# Mutating a minibinder against an Adineta steineri protein

The target was the VCBS repeat-containing protein of *Adineta steineri*, possibly a single domain of it.

Target sequence: MNYSVGDTPISATLNDFNNDNNLDLIVTNFLSASLSLFLGNADGSFSTMKNYILGGSPYAIVALDFNNDANLDLIVTNYFENTFKSLVGYGDGTFKMNIDRQTGIDPTSIVIGDFNNDKMVDVATTNTLSNNIGVKLNLCTI

Starting minibinder sequence: SREKLIEKLAKAMFKKYLEKLRRFYKRHKKRKISEEEAYETLYRRAKLYVDNGLYDEVFNNLLQ

Here is the predicted structure of the unmutated complex.
């Protein structure tokens, strides 16, 4: 079964974004500058899509709880702008946008973790045209 | 006017992002995009930004 999304979907992440114990799907739509959220049902189907206009050029996406509030949050790279944007989850499938942060050129992949063992979430992007990775330490203080 | 804002933003985006859009099309759509199609694509994106109240944010980012 196919579900409609925005223009030019590139990447997706699967997790429980509204805390209902069903996996939900978020898709980046590059040319429509949006995210498509599908709330999951227990049978593997998805409810009606909700569209979030972000601005930017959403490419790669990852999900984690980066502010330690037990709600999943998002980090999305912006291909045109050479940035990533963090979005803080409210736990009900809605998000608050934060300030964009700089990357190298053409950020096409993103990973997250605690790179320096300080218990704070850190971010790395692959910057395809500049042939490097960008690392931003301490995205959020616990 | 709204149309003038859309055109101004579209031209700025075209100037800055044409080569990035070409790389994107080659990578993801496996074809070359013409300059005419690239401008039309970026015009639609500019219209989306203006219609959603995002002109100032996007245009200021283009100046960087």

All structures and binding outcomes described here were computed, not measured.

## 1. Binder Leu21 to isoleucine

The binder bearing isoleucine in place of Leu21 was predicted to engage the target about as tightly as the reference, meaning the best design so far, here the starting sequence. Both side chains reached from helix 1 to target Phe80, suggesting that either isomer could supply this hydrophobic contact. Hydrogen bonds from binder Lys20 to the target's Phe80 backbone and from binder Lys29 to target Thr8 disappeared without evident cost. Leucine stayed.

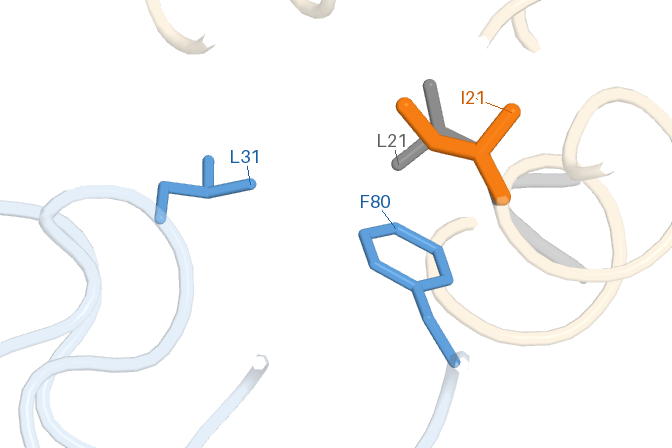
Isoleucine (orange) in place of binder Leu21 (gray), with target Leu31 and Phe80 in blue. These views use one predicted model apiece and draw its polar contacts as dashes; the text follows the consensus of the predictions, so the two can differ.

## 2. Binder Tyr17 to phenylalanine

The mutant with phenylalanine in place of Tyr17 was set against the reference, and its computed binding was essentially indistinguishable. Either ring on helix 1 rested against target Phe80, so the tyrosine hydroxyl appeared to add little. The mutation was not kept.

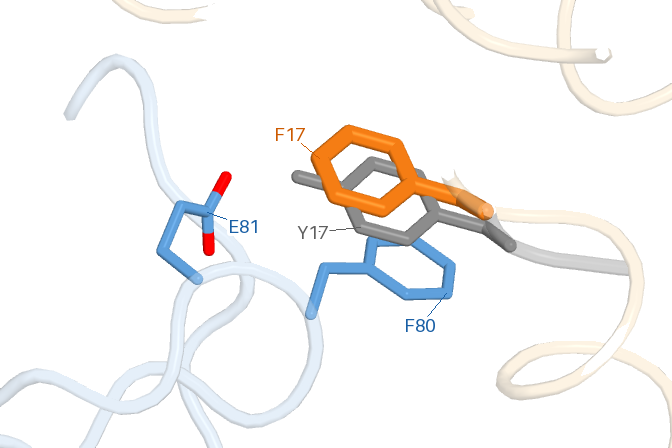
Phenylalanine in place of binder Tyr17, with target Phe80 and Glu81.

## 3. Binder Glu57 to arginine

Arginine in place of Glu57 was flagged as probably similar to the reference in predicted affinity. The helix 3 glutamate had only grazed target Lys85. Arginine brought a like charge near that lysine, and binder Lys29 lost its hydrogen bond to target Thr8. Any repulsion was apparently too peripheral to matter, and the reference stood.

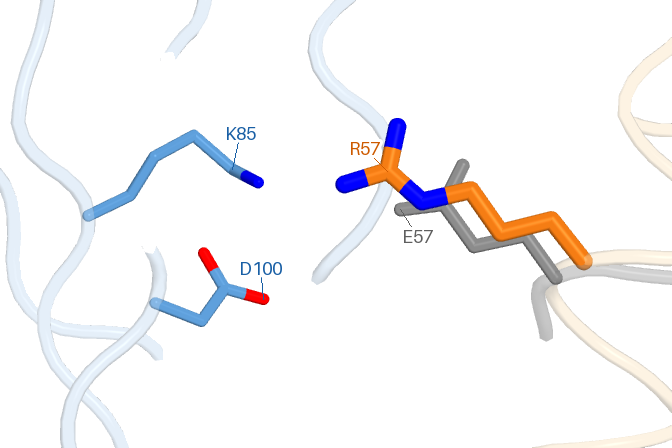
Arginine in place of binder Glu57, with target Lys85 and Asp100.

## 4. Binder His28 to glutamine

Glutamine in place of His28 was predicted to render the binder more potent at binding than the reference. The helix 1 histidine had lain against target Ile10 and Tyr59 and hydrogen-bonded to the latter, whereas glutamine merely brushed Tyr59.

Elsewhere, the backbone of binder Phe24 gained a hydrogen bond to target Tyr79, and binder Arg44 formed a salt bridge with target Asp7. The hydrogen bonds lost in the first mutant were lost here too. Removing the ring may have let the binder settle more favorably overall. This mutant became the reference.

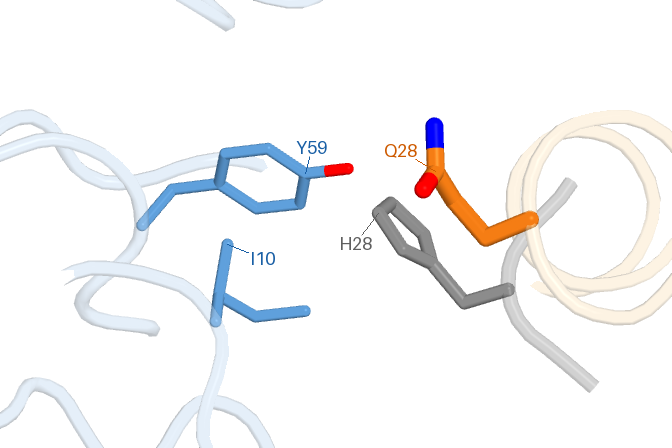
Glutamine in place of binder His28, with target Ile10 and Tyr59.

## 5. Binder Arg23 to glutamine

As a variant of the reference, the mutant with glutamine in place of Arg23 was a far weaker binder in the predictions. From helix 1, arginine had formed a salt bridge with target Asp106 and leaned on target Leu129. The mutant could not be placed reliably on the target, so its contacts were unknown. A neutral amide cannot form that salt bridge, which offered a plausible explanation. Arginine was retained.

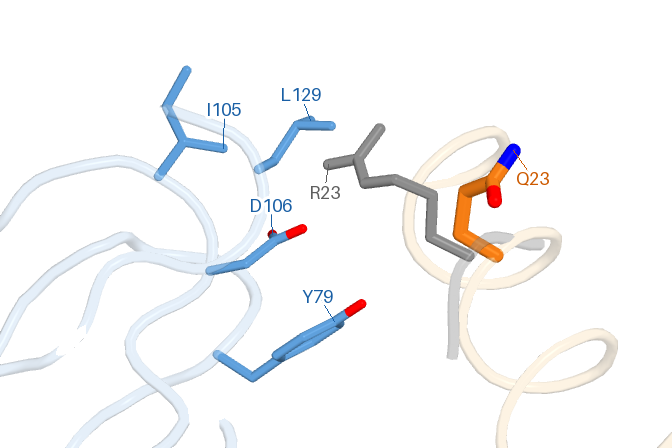
Glutamine in place of binder Arg23, with target Tyr79, Ile105, Asp106 and Leu129.

## 6. Binder Leu21 to phenylalanine

For phenylalanine in place of Leu21, predicted affinity was far lower than the reference's. Leucine had sat against target Phe80, but no trustworthy bound arrangement emerged for the mutant. Since isoleucine had been tolerated, this helix 1 site perhaps had room for a branched aliphatic group but not a larger, rigid ring. The mutation was dropped.

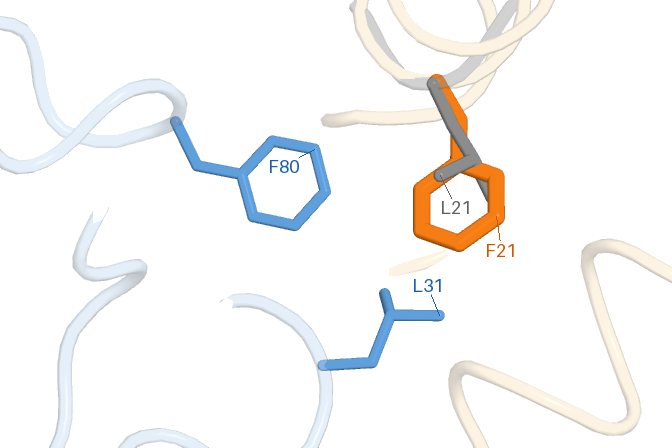
Phenylalanine in place of binder Leu21, with target Leu31 and Phe80.

## 7. Binder Tyr17 to isoleucine

The binder bearing isoleucine in place of Tyr17 was modelled to engage the target more tightly than the reference did. Isoleucine preserved the contact with target Phe80, and binder Leu62 on helix 3 now met target Phe80 and Glu81. Meanwhile, binder Leu42 parted from target Phe80, and binder Tyr49 from target Ala33.

Because phenylalanine had made no clear difference here, the benefit probably came from exchanging a ring for a smaller hydrophobic group, which may have let Leu62 approach. Ile17 joined Gln28 in the reference.

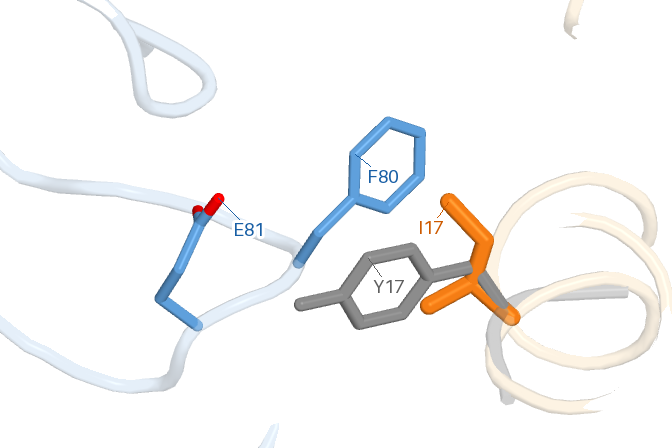
Isoleucine in place of binder Tyr17, with target Phe80 and Glu81.

## 8. Binder Leu54 to tryptophan

When the mutant with tryptophan in place of binder Leu54 was compared with the reference, its computed binding was far inferior. The helix 3 leucine had skimmed target Ile53 and Gly55, while tryptophan spread across the target's Ile53, Leu54 and Gly55. Binder Arg27 and Gln28 gained hydrogen bonds to target Tyr79 and Tyr59, respectively.

However, binder Asn52 lost contact with target Ile53, and binder Glu57 approached the similarly negative target Asp100. Accommodating the bulky ring may have cost more than its contacts repaid. Leucine remained.

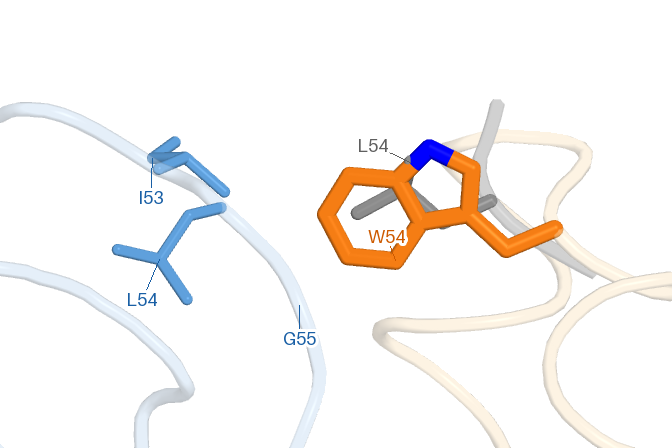
Tryptophan in place of binder Leu54, with the target's Ile53, Leu54 and Gly55.

## 9. Binder Arg23 to leucine

Leucine in place of Arg23 was flagged for much looser predicted binding than the reference. It kept the nonpolar contact with target Leu129 but gave up the salt bridge to target Asp106. Binder Arg27 also lost its hydrogen bond to target Thr128, and binder Arg44 its salt bridge to target Asp7. Among other shifts, binder Glu57 paired with target Lys85 but neared target Asp100.

Both a polar and a hydrophobic replacement had now fared badly, pointing to arginine's charge as the likely requirement. The reference was unchanged.

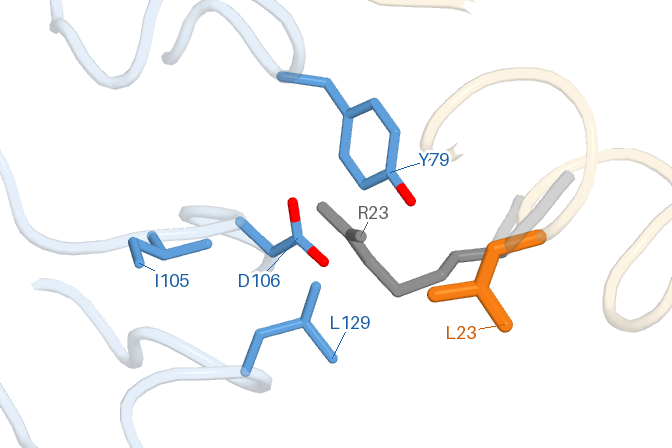
Leucine in place of binder Arg23, with target Tyr79, Ile105, Asp106 and Leu129.

## 10. Binder Asn52 to lysine

Lysine in place of Asn52 was expected to leave the binder less potent at binding than the reference. The helix 2 asparagine had nestled against target Ile53, whereas lysine found no lasting partner. A long, charged side chain probably suited that hydrophobic neighbor less well, and a new hydrogen bond from binder Gln28 to target Tyr59 apparently did not compensate. Asparagine was kept.

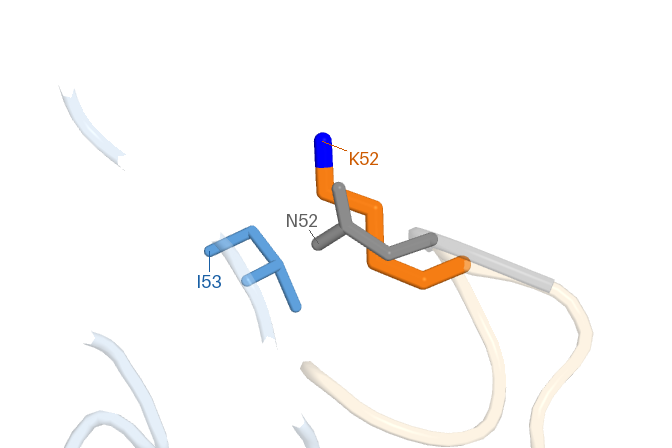
Lysine in place of binder Asn52, with target Ile53.

## 11. Binder Asn61 to serine

With serine in place of Asn61, the design was predicted to be a weaker binder than the reference. The helix 3 asparagine had made only glancing contact with target Glu81 and Asp100, and serine made none that persisted. Binder Leu62 came away from target Phe80 and Glu81, although binder Arg45 gained a salt bridge to target Glu81 and binder Leu54 met target Ile53. The cost may therefore have been indirect, arising through Leu62. Serine was not adopted.

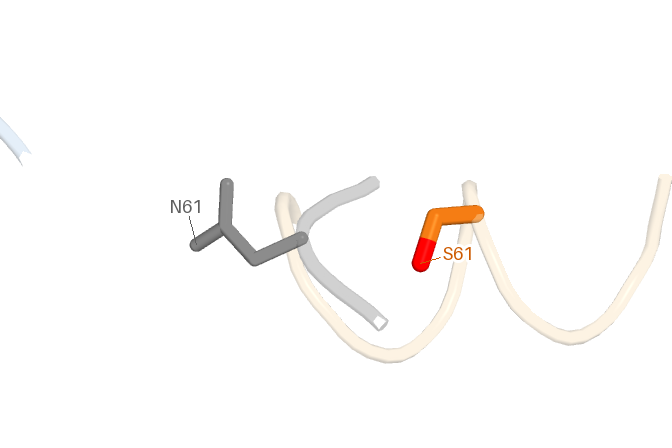
Serine in place of binder Asn61, with the old binder laid onto the new pose and no target residue near enough to draw.

## 12. Binder Gln28 to arginine

For arginine in place of Gln28, computed affinity was lower than that of the reference. Glutamine had only brushed target Tyr59, while arginine lay along target Ile10 and hydrogen-bonded to its backbone. These added contacts did not explain the decline. Glutamine stayed on helix 1.

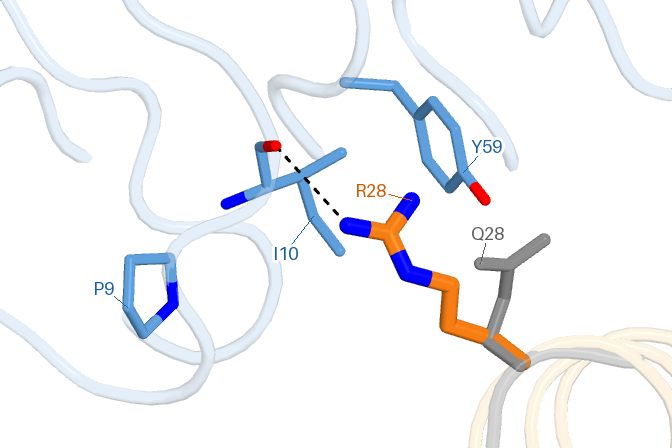
Arginine in place of binder Gln28, with target Pro9, Ile10 and Tyr59.

## 13. Binder Arg45 to serine

The binder bearing serine in place of Arg45 was predicted to hold the target about as tightly as the reference did. From helix 2, arginine had hydrogen-bonded to the backbones of target Phe30, Leu31 and Gly56 and pressed against target Leu31 and Phe80. Serine kept only a hydrogen bond to the Leu31 backbone, while binder Tyr49 regained contact with target Ala33.

Arginine's bonds may have done little more than repay the cost of stripping water from its charge. The reference still carried Arg45.

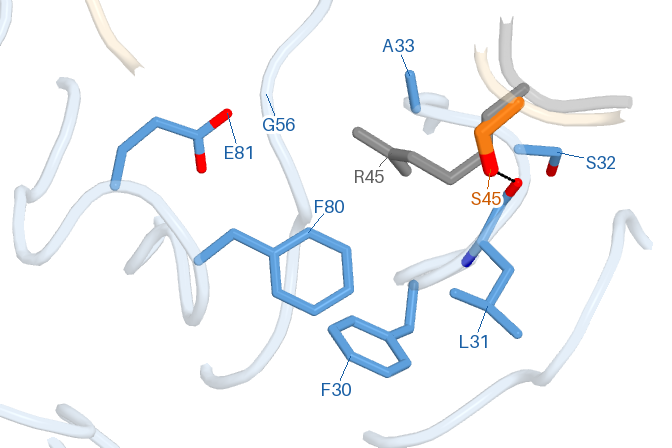
Serine in place of binder Arg45, with target residues including Phe30, Leu31, Gly56 and Phe80.

## 14. Binder Arg45 to leucine

The mutant with leucine in place of Arg45 was set against the reference, and its predicted binding was far superior. Leucine gave up arginine's hydrogen bonds and its contact with target Leu31, retaining only the contact with target Phe80.

Serine had shown that shedding the charge was not enough. Leucine probably succeeded by offering the aromatic ring a substantial nonpolar surface without the penalty of burying a charge. Leu45 was carried forward with Ile17 and Gln28.

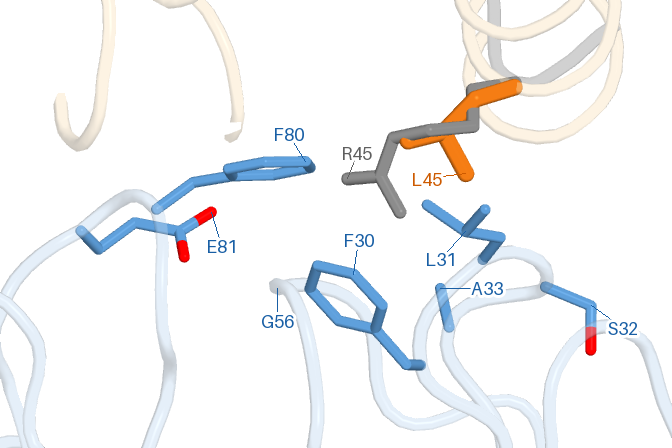
Leucine in place of binder Arg45, with target residues including Phe30, Leu31, Gly56 and Phe80.

## 15. Binder Gln28 to arginine, alongside Leu45

Arginine in place of Gln28, now in the reference carrying Leu45, was flagged as probably indistinguishable from it in computed binding. As before, a light touch on target Tyr59 gave way to contact with target Ile10 and a hydrogen bond to its backbone. The contacts did not reveal why the earlier penalty had vanished, but the effect seemed to depend on the surrounding sequence. Glutamine was retained.

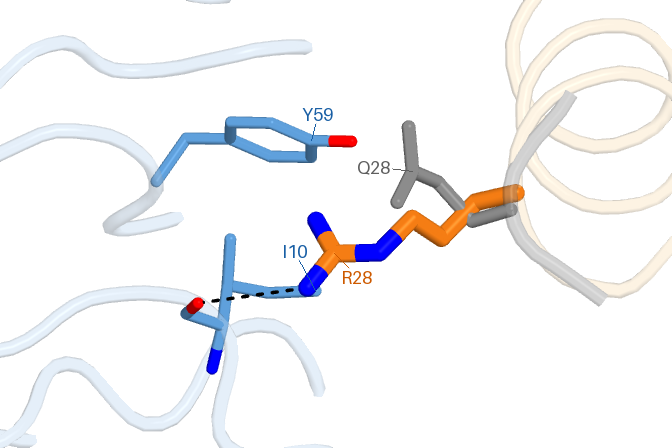
Arginine in place of binder Gln28, with target Ile10 and Tyr59.

## 16. Binder Phe24 to arginine

Arginine in place of Phe24 was predicted to make the binder far less potent at binding than the reference. The helix 1 phenylalanine had fitted among target Thr8, Ile10, Phe30, Tyr59 and Tyr79, with its backbone hydrogen-bonded to Tyr79. Arginine still met the aromatic residues and bonded to Tyr59, but lost Thr8, Ile10 and that backbone bond.

Amid gains and losses nearby, binder Arg27 gave up a salt bridge to target Asp106. A charge was probably ill suited to this largely hydrophobic patch, and the mutation was discarded.

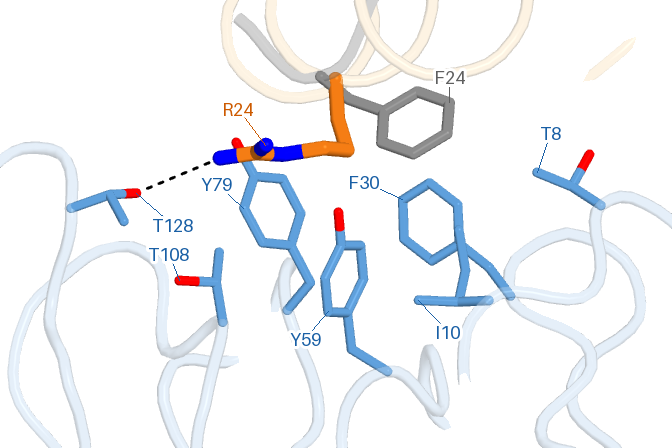
Arginine in place of binder Phe24, with target residues including Thr8, Ile10, Phe30, Tyr59 and Tyr79.

## 17. Binder Glu57 to glutamine

The mutant with glutamine in place of Glu57 was modelled to be about as effective a binder as the reference. Glutamate had by now been skirting the target's Leu54, and glutamine made similarly faint contact with target Leu54, Gly55 and Gly56. Together with the earlier arginine result, this suggested that charge mattered little at this helix 3 position. Glutamate stayed.

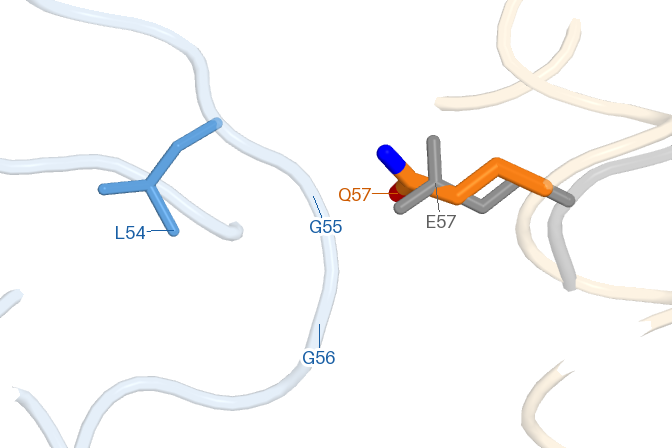
Glutamine in place of binder Glu57, with target Leu54, Gly55 and Gly56.

## 18. Binder Phe24 to alanine

For alanine in place of Phe24, predicted affinity was lower than the reference's. Alanine still touched target Phe30 and Tyr79 and kept the backbone hydrogen bond, but no longer reached target Thr8, Ile10 or Tyr59. Binder Leu21, Arg27 and Gln28 picked up contacts with target Leu31, Tyr59 and Ile10, respectively, while Arg27 again lost its salt bridge to target Asp106. Underfilling the patch seemed costly, though less so than putting a charge in it. Phenylalanine was kept.

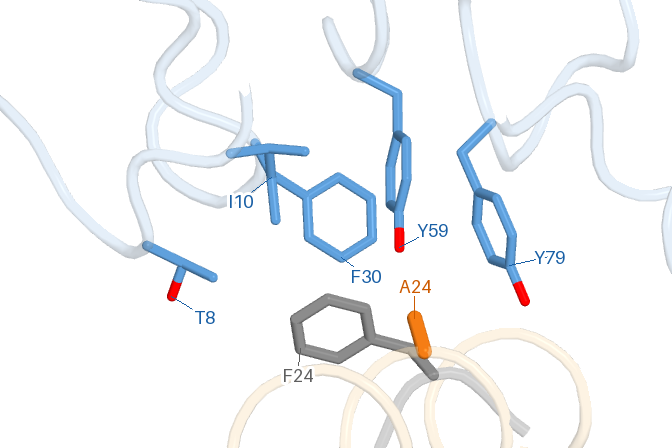
Alanine in place of binder Phe24, with target Thr8, Ile10, Phe30, Tyr59 and Tyr79.

## The resulting design

The best design overall was mutant 14, with isoleucine in place of Tyr17, glutamine in place of His28 and leucine in place of Arg45. Its predicted binding was far better than the starting design's, and its interface was modelled with confidence.

Final sequence: SREKLIEKLAKAMFKKILEKLRRFYKRQKKRKISEEEAYETLYRLAKLYVDNGLYDEVFNNLLQ

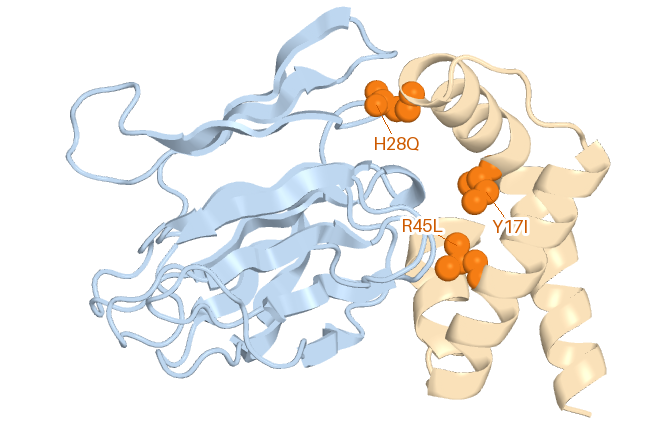
The whole final complex, with the target in pale blue, the binder in pale orange and the mutated side chains as orange spheres.

## What this target wanted from a binder

The predictions favored medium-sized aliphatic side chains around target Phe80, supplied by binder Ile17, Leu21, Leu45 and Leu62. They also favored the large nonpolar ring of binder Phe24 among target Ile10, Phe30, Tyr59 and Tyr79, and the positive charge of binder Arg23 beside target Asp106. Neutral amides were preferred at binder positions 28, 52 and 61, while position 57 tolerated either charge or none.

Other modelled contacts were never tested by mutation. Binder Lys20 and Arg27 also paired with target Asp106, and binder Arg44 with target Asp7, while binder Thr41, Leu48 and Tyr49 covered target Leu31, Ser32 and Ala33.

The predictions argued against bulky aromatic rings at binder positions 21 and 54, a neutral residue at 23, and a charged or very small one at 24. They also cautioned against choosing side chains for their hydrogen bonds alone, since leucine at 45 far outperformed a well-connected arginine.